Changes to an antibody Fv against a DUF1508 domain-containing protein

Target, a DUF1508 domain-containing protein from Pseudomonadota: MPATFELKTNDDNQYLFNFLNSKGELILMSSEYDNREDAVQAIKEVRTGSLMSNQIAAGKVPEGDMFFVIKDTTGSIIVKSVLYNSAMVFDNALHTVKDNACVAEIVDLTA

Starting Fv, with heavy (HC) and light (LC) chains each numbered sequentially: VH: QVQLQQPGTDLVKPGASVKLSCKASGYTITKYGTHWVKQRPGQGLEWIGNIEPKFDIYNQNEKFKNKATLTVDKSSSTAYMHLSSLTSEDSAVYYCAIDDGLPLYWGQGTTLTVSS VL: DIVMTQSQKFMSTSVGDRVSVTCKASQNVENNVAWYQQKPGQSPKALIYSVSNRASGVPDRFTGSGSGTDFTLTISDVQSEDLTEYFCEQNYNFLYTFGGGTKLEIK

Computed backbone of the complex, before any changes:
């Protein structure tokens, strides 16, 4: 199965999307958008940003778990990864995003 | 227009705590990360940390982990930095800044003086 | 931690000159470098981001260059208002560090 973006709505009828690897495991989560078009545009920005090292940043929560984000060209964060407690799993997830996000298709679950 | 408003000065005694404010206008405070930077007189710039509550992001220079606590109040569009156990080494100008692209956009700074 | 080194704290120049301020990173920071100008009593103002892109409203005489670990801010046709302090900055991996600063002084 190829990696995908899942576009969906929450209980408040806001749009959001997730990036899943080829096993269906969640890697990246977006914030919420008031309309579908903004969410789709954000997916396009994730695709582009995944190719740009200056738009990807890593961090840690106080407990020590690792995460990464993709930013748009204005520096605003578009998506954040799930937390990883293993450097190897973190590196594999980042590699998967860098290799696959630019070509991942949208699975639209919004209606 | 994006603007960051900081009080110009604050004077405190050693051992006290202070809460420095950074009021944002012209944007939603959570749209960008809010950064804090220390500059002692005649010295360079020292990054303290950043906060973006939308994604639960809190990064901090390890040097400041027991000194500074960063928060954001969405309802007042204000970022705060709490500094504890103040000493003369904490006397500095403290800037807030936003990451609204790759360069930081800076507030005017608050001059904190810790003096007995 | 990534250390940004500006080896010259002071540089002498004259109006109309071409001057280059250098900055060296302790490790590869790719193109995650910005430059700031700070006048006395003022907050820093962005000049350059991503090594070579001018921030909005910055005159063409300011140019940035470099890659990896070695970065340069070049000011052509120096003006009197340019005789102030410059800081490089890296923003790789959510951790920000600044160079120690370089003050441009009249010769």
């Amino acid at each position: 199965m190829p990696a995908t973006f899942e576009l969906k709505t929450n209980d408040d009828n806001q749009y959001l999307f997730n990036f899943l690897n080829s096993k269906g495991e969640l890697i990246l989560m977006s914030s919420e958008y008031d309309n579908r078009e903004d969410a789709v545009q954000a997916i396009k920005e994730v695709r582009t940003g995944s190719l740009m090292s200056n738009q990807i940043a890593a961090g840690k929560v106080p407990e020590g778990d690792m995460f990464f984000v993709i930013k748009d060209t204005t520096g605003s964060i578009i998506v954040k990864s799930v937390l990883y407690n293993s450097a190897m799993v973190f590196d594999n997830a980042l590699h998967t995003v860098k290799d696959n996000a630019c070509v991942a298709e949208i699975v639209d679950l919004t209606a | 227009q994006v603007q960051l408003q900081q009080p110009g000065t604050d004077l405190v005694k050693p051992g006290a705590s202070v809460k420095l404010s950074c009021k944002a206008s012209g944007y939603t405070i959570t749209k960008y990360g809010t950064h804090w930077v220390k500059q002692r007189p005649g010295q360079g710039l020292e990054w303290i940390g950043n906060i973006e509550p939308k994604f639960d992001i809190y990064n901090q220079n390890e040097k400041f982990k027991n000194k500074a606590t960063l928060t954001v109040d969405k309802s007042s569009s204000t970022a705060y930095m709490h500094l504890s156990s103040l000493t003369s080494e904490d006397s500095a100008v403290y800037y807030c800044a936003i990451d609204d692209g790759l360069p930081l956009y800076w507030g005017q700074g608050t001059t904190l003086t810790v003096s007995s | 931690d990534i250390v940004m080194t500006q080896s010259q704290k002071f540089m002498s120049t004259s109006v109309g000159d071409r001057v280059s301020v250098t900055c060296k990173a302790s490790q590869n920071v790719e193109n995650n470098v910005a430059w700031y100008q700070q006048k006395p009593g003022q907050s820093p103002k962005a000049l350059i981001y991503s090594v070579s892109n001018r921030a909005s409203g910055v005159p063409d005489r300011f140019t940035g260059s470099g890659s990896g670990t070695d970065f340069t801010l070049t000011i052509s046709d120096v003006q009197s208002e340019d005789l102030t302090e410059y800081f490089c900055e890296q923003n790789y991996n959510f951790l920000y560090t600044f160079g120690g600063g370089t003050k441009l002084e009249i010769k």

All structures and outcomes here came from structure prediction, and none was tested experimentally.

The first mutant combined HC Phe55 to Val with HC Gly101 to Gln. HC Phe55, in CDR-H2, lay against target Ser30, Ser31 and Ile77 through Lys80, with a backbone hydrogen bond to Lys80. HC Gly101, in CDR-H3, bonded backbone to backbone with target Thr74. The pair was predicted to destabilize the complex, and the starting design remained the parent. No reliable pose emerged. Valine probably covered too little of the ring's patch, though either change could have been responsible.

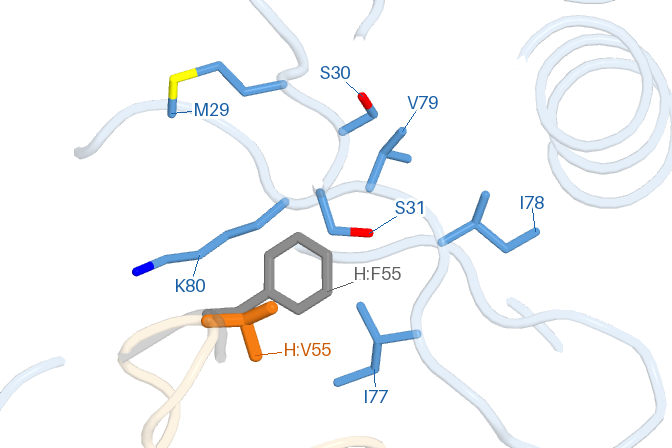
HC Phe55 to Val, laid onto the parent's pose near target Met29 to Ser31 and Ile77 to Lys80, with the old side chain gray, the new one orange and target residues blue. Here and below, any dashes link polar atoms that lie close in one sampled model; a bond that most other predictions lack is treated as absent in the text.

HC Asp56 to Met altered a CDR-H2 residue that only grazed target Lys80. The change was predicted to be harmless, but without a gain it was not kept. Methionine stayed just as peripheral, suggesting that the charge here mattered little.

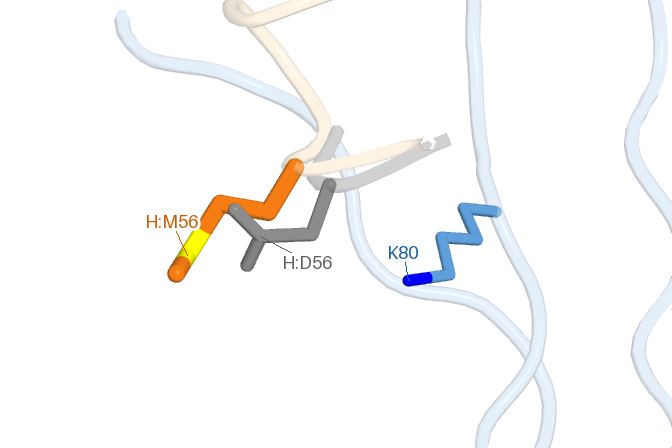
HC Asp56 to Met beside target Lys80.

Next came HC Phe55 to Gly with LC Ser50 to Arg, changing the aromatic ring and a CDR-L2 residue at the fringe of target Asn54. Together they were predicted to be harmful and were dropped. The Fv could not be placed with confidence. Removing the ring was a plausible cause, but the bulky arginine may have contributed.

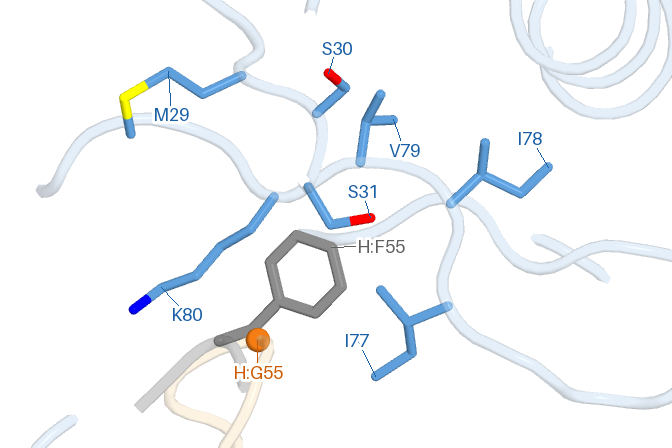
HC Phe55 to Gly, laid onto the parent's pose near target Ser30, Ser31 and Ile77 to Lys80.

HC Phe55 to His changed only the ring resting on target Ser30, Ser31 and Ile77 through Lys80. This was predicted to destabilize the complex, so the parent stood. The pose was again uncertain. A smaller, more polar ring probably suited this partly hydrophobic patch poorly.

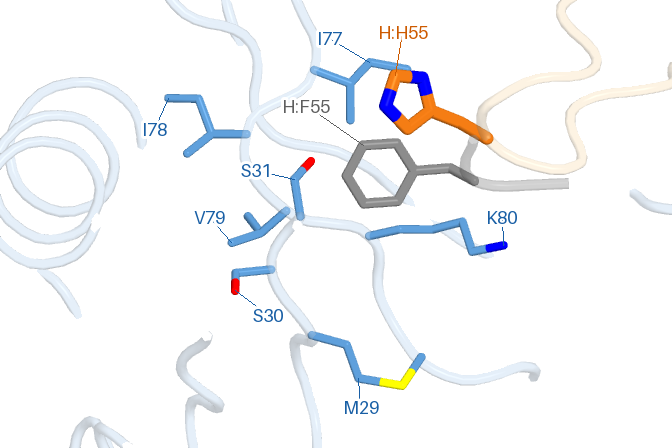
HC Phe55 to His with target Ser30, Ser31 and Ile77 to Lys80.

HC Gly101 to Asn added a side chain where the backbone bonded to target Thr74. The change was predicted to stabilize the complex, and the mutant became the parent. That bond persisted, while HC Lys54 gained hydrogen bonds to target Ser76 and the Ile77 backbone, and LC Phe94 gained a backbone bond to target Ala58. Asparagine may have steadied a flexible loop, since the new contacts all lay elsewhere.

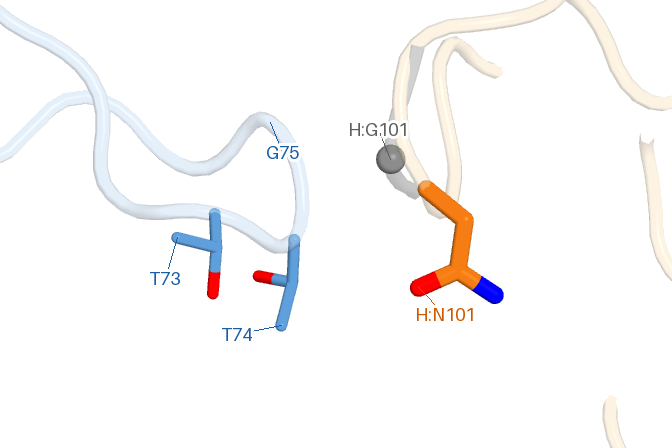
HC Gly101 to Asn beside target Thr73, Thr74 and Gly75.

In CDR-H1, HC Lys31 to Arg replaced a residue that touched target Ser76 and bonded to it through its backbone. The predicted effect was neutral, and lysine was retained. Arginine kept those contacts and added a salt bridge to target Asp72 and a hydrogen bond to Thr74. However, the bonds from LC Ser50 to target Asn54 and from LC Phe94 to target Ala58 disappeared, perhaps cancelling the gain.

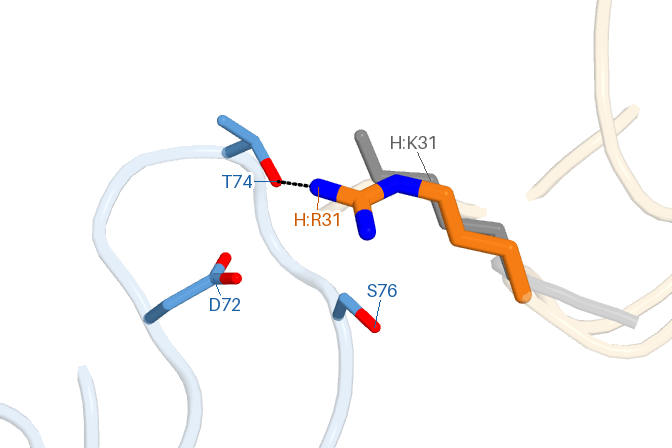
HC Lys31 to Arg with target Asp72, Thr74 and Ser76.

HC Asp100 to Leu changed a CDR-H3 residue that scarcely reached target Thr74. It was predicted to be helpful and was carried forward. Leucine made no more contact than aspartate, so the contacts did not explain the improvement.

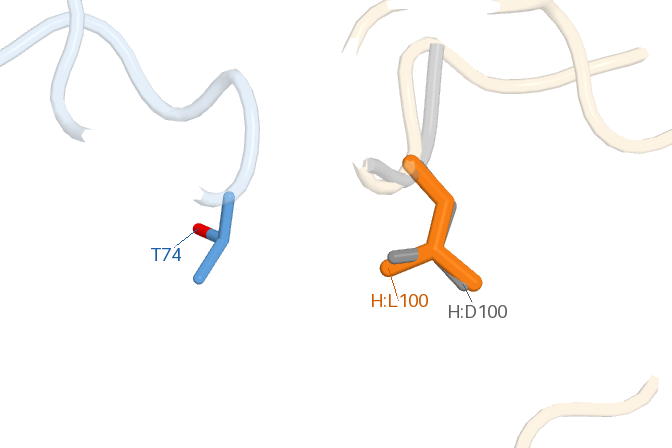
HC Asp100 to Leu near target Thr74.

The following mutant paired HC Phe55 to Asn, on the patch around target Ile77 through Lys80, with HC Leu100 to Thr, at the edge of target Thr74. It was predicted to destabilize the complex severely and was discarded. No dependable pose was found. Both changes traded a hydrophobic side chain for a smaller polar one, and their effects could not be separated.

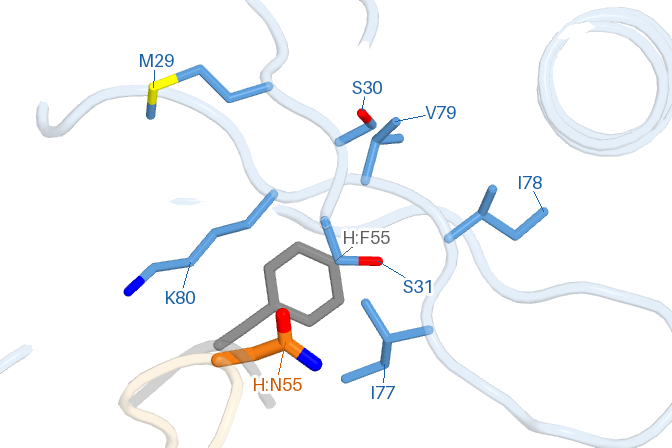
HC Phe55 to Asn, laid onto the parent's pose near target Ser30, Ser31 and Ile77 to Lys80.

HC Phe55 to Thr was tried alone, replacing the ring that spanned target Ser30, Ser31 and Ile77 through Lys80. The prediction was very harmful, and the parent was kept. The Fv had no convincing placement, probably because a short, polar side chain could not cover that surface.

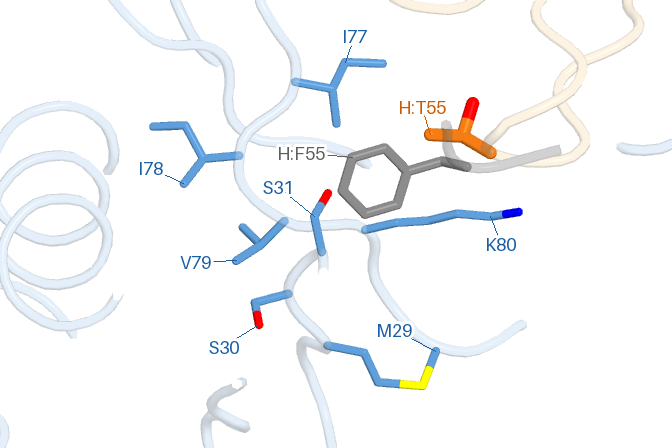
HC Phe55 to Thr with target Ser30, Ser31 and Ile77 to Lys80.

HC Phe55 to Met put a flexible hydrophobic side chain on the same target patch. A large destabilization was predicted, so phenylalanine stayed. Methionine held most of the contacts but missed target Ile78. HC Asp56 gained a backbone bond to target Lys80, while HC Lys54 lost its bond to the target Ile77 backbone. Hydrophobicity alone seemed insufficient, and the flat, rigid shape of the ring probably mattered too.

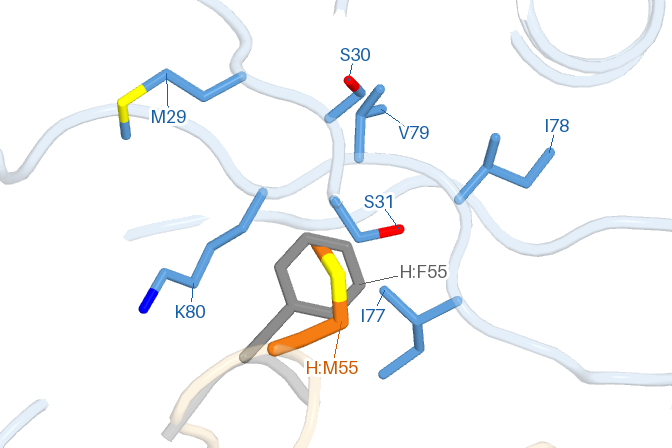
HC Phe55 to Met with target Ser30, Ser31 and Ile77 to Lys80.

In CDR-L3, LC Tyr92 to Lys was combined with LC Asn93 to Val. The tyrosine had no consistent target contact, and the asparagine brushed target Ala58 and Gly59. The pair was predicted to stabilize the complex, and both entered the parent. LC Lys92 bonded backbone to backbone with target Ala58, which LC Val93 only grazed. LC Glu30 gained a salt bridge to target Lys98, LC Asn31 a hydrogen bond to target Ser53, and HC Leu102 a contact with target Gln55. HC Tyr32 lost a bond to target Thr74, and LC Phe94 lost contact with target Val69. The light chain may have seated better, but neither change could be credited alone.

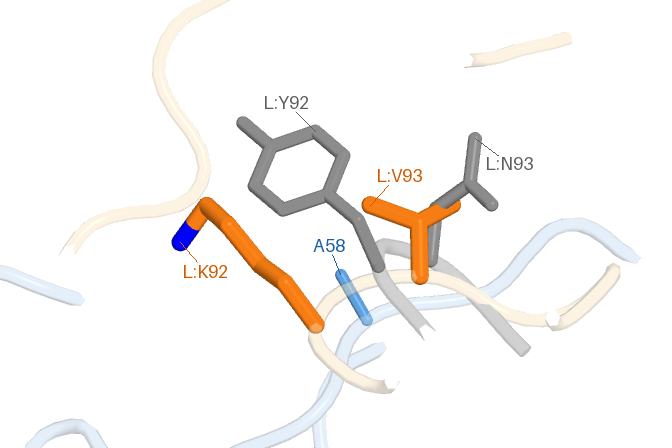
LC Tyr92 to Lys and LC Asn93 to Val beside target Ala58.

LC Asn31 to Gln lengthened a CDR-L1 residue that hydrogen bonded to target Ser53 and the Asn54 backbone. It was predicted to be harmless, though no better, and was not adopted. Glutamine lost both bonds, while LC Phe94 gained contact with target Phe67. Those bonds were apparently dispensable, or their loss was offset.

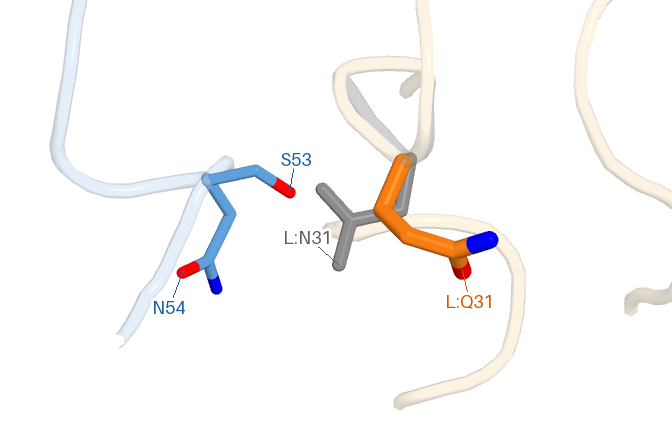
LC Asn31 to Gln with target Ser53 and Asn54.

HC Ile57 to Met changed a CDR-H2 residue that, in this parent, rested on target Lys80. The change was predicted to be helpful, giving a new parent. Methionine touched both Lys80 and target Phe67, and LC Phe94 also settled against Phe67, although HC Phe55 lost its backbone bond to Lys80. The longer, unbranched side chain probably reached the target's aromatic ring more easily.

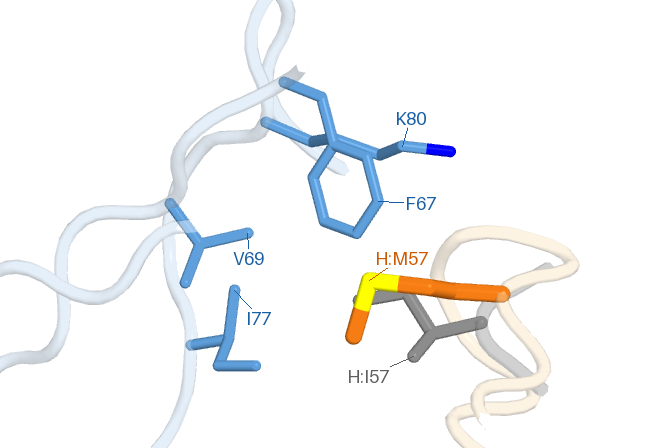
HC Ile57 to Met with target Phe67, Val69, Ile77 and Lys80.

LC Phe94 to Asn replaced the CDR-L3 ring that lay on target Ala57, Gly59, Phe67 and Val69, at a position whose backbone bonded to Ala58. This was predicted to destabilize the complex greatly and was rejected. No trustworthy pose remained. A small amide was probably a poor cover for such a nonpolar surface.

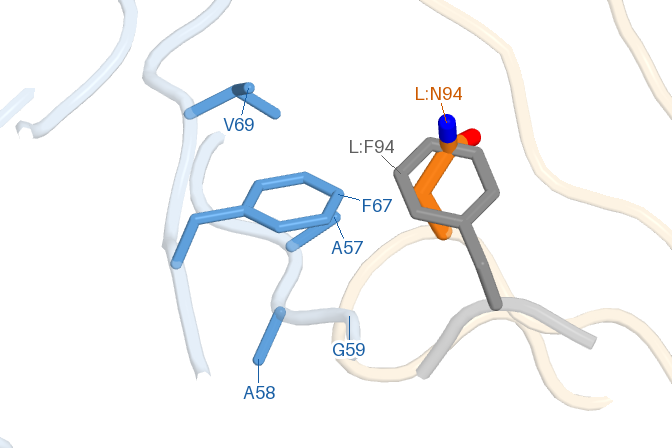
LC Phe94 to Asn, laid onto the parent's pose near target Ala57, Ala58, Gly59, Phe67 and Val69.

LC Asn31 to Asp was tested with LC Tyr96 to Leu. The asparagine bonded to target Ser53 and the Asn54 backbone, and the CDR-L3 tyrosine to target Lys71. Little difference was predicted, and the parent was unchanged. Aspartate, similar in shape to asparagine, kept both bonds, whereas leucine made no lasting contact. The bond to Lys71 seemed expendable, at least in this combination.

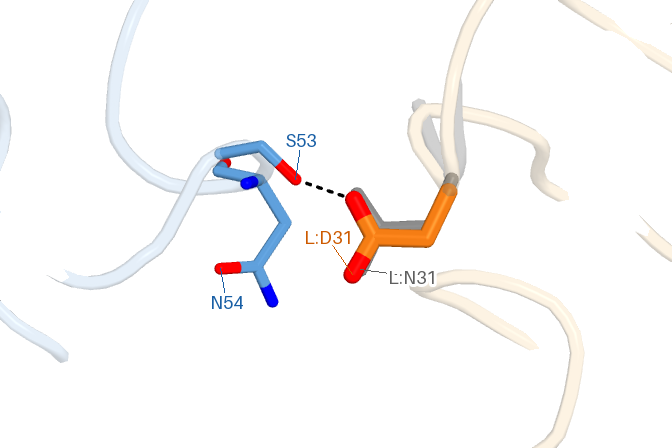
LC Asn31 to Asp with target Ser53 and Asn54.

HC Met57 to Ile, at the contact with target Phe67 and Lys80, was combined with LC Asn31 to Asp, at the bonds to target Ser53 and Asn54. The mutant was predicted to be harmful and was set aside. Aspartate again kept its bonds, but isoleucine no longer reached Phe67. HC Phe55 regained its backbone bond to Lys80, while HC Tyr32 lost a bond to the target Thr74 backbone and HC Glu52 lost contact with target Ile77. The return to isoleucine was the likelier cause, since methionine alone had helped earlier.

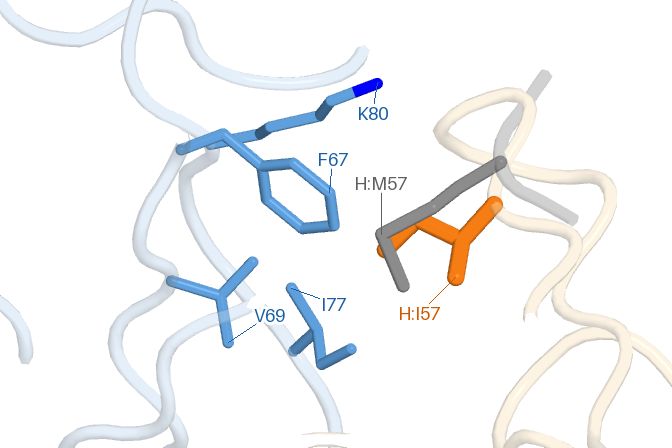
HC Met57 to Ile with target Phe67, Val69, Ile77 and Lys80.

HC Phe55 to Leu and LC Phe94 to Tyr changed the ring on target Ser30, Ser31 and Ile77 through Lys80 and the ring on target Ala57, Gly59, Phe67 and Val69. The pair was predicted to destabilize the complex, and neither was kept. Leucine lost packing against Ile78 and Lys80, though its backbone bonded to Lys80, and tyrosine lost Val69. HC Met57 gained contacts with target Val69 and Ile77, and LC Asn32 bonded to the target Ile56 backbone. These gains apparently did not make up for thinner packing at one or both sites.

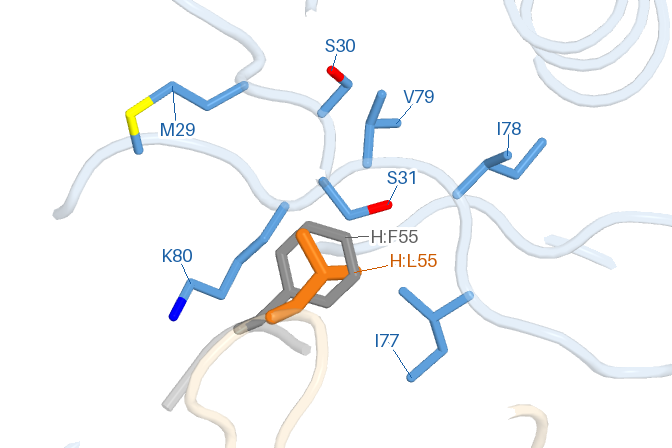
HC Phe55 to Leu with target Ser30, Ser31 and Ile77 to Lys80.

The best design carried HC Ile57 to Met, HC Asp100 to Leu, HC Gly101 to Asn, LC Tyr92 to Lys and LC Asn93 to Val. It was predicted to form a far more stable complex than the start, with a confidently modelled interface.

Final sequence: VH: QVQLQQPGTDLVKPGASVKLSCKASGYTITKYGTHWVKQRPGQGLEWIGNIEPKFDMYNQNEKFKNKATLTVDKSSSTAYMHLSSLTSEDSAVYYCAIDLNLPLYWGQGTTLTVSS VL: DIVMTQSQKFMSTSVGDRVSVTCKASQNVENNVAWYQQKPGQSPKALIYSVSNRASGVPDRFTGSGSGTDFTLTISDVQSEDLTEYFCEQNKVFLYTFGGGTKLEIK

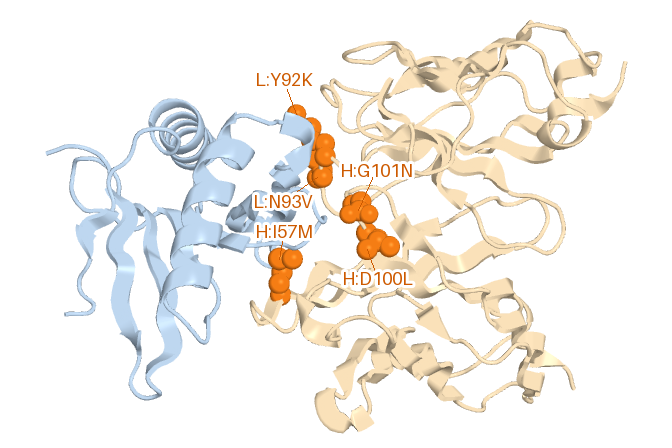
The whole final complex, with the target pale blue, the Fv pale orange and side chains that differ from the start as orange spheres.

Overall, the predictions favored phenylalanine at HC position 55, over target Ser30, Ser31 and Ile77 through Lys80, and at LC position 94, over target Ala57, Gly59, Phe67 and Val69. Between them they favored a long hydrophobic side chain, HC Met57, reaching target Phe67. Around this core, they favored HC Leu100 and HC Asn101 near target Thr74, and LC Lys92 with LC Val93 near target Ala58, where the hydrogen bonds ran through the backbone. HC positions 31 and 56 and LC position 31 tolerated the changes tried, and an added salt bridge at HC position 31 brought no net gain. The changes to avoid were smaller, more polar or more flexible replacements for HC Phe55, and a small polar replacement for LC Phe94.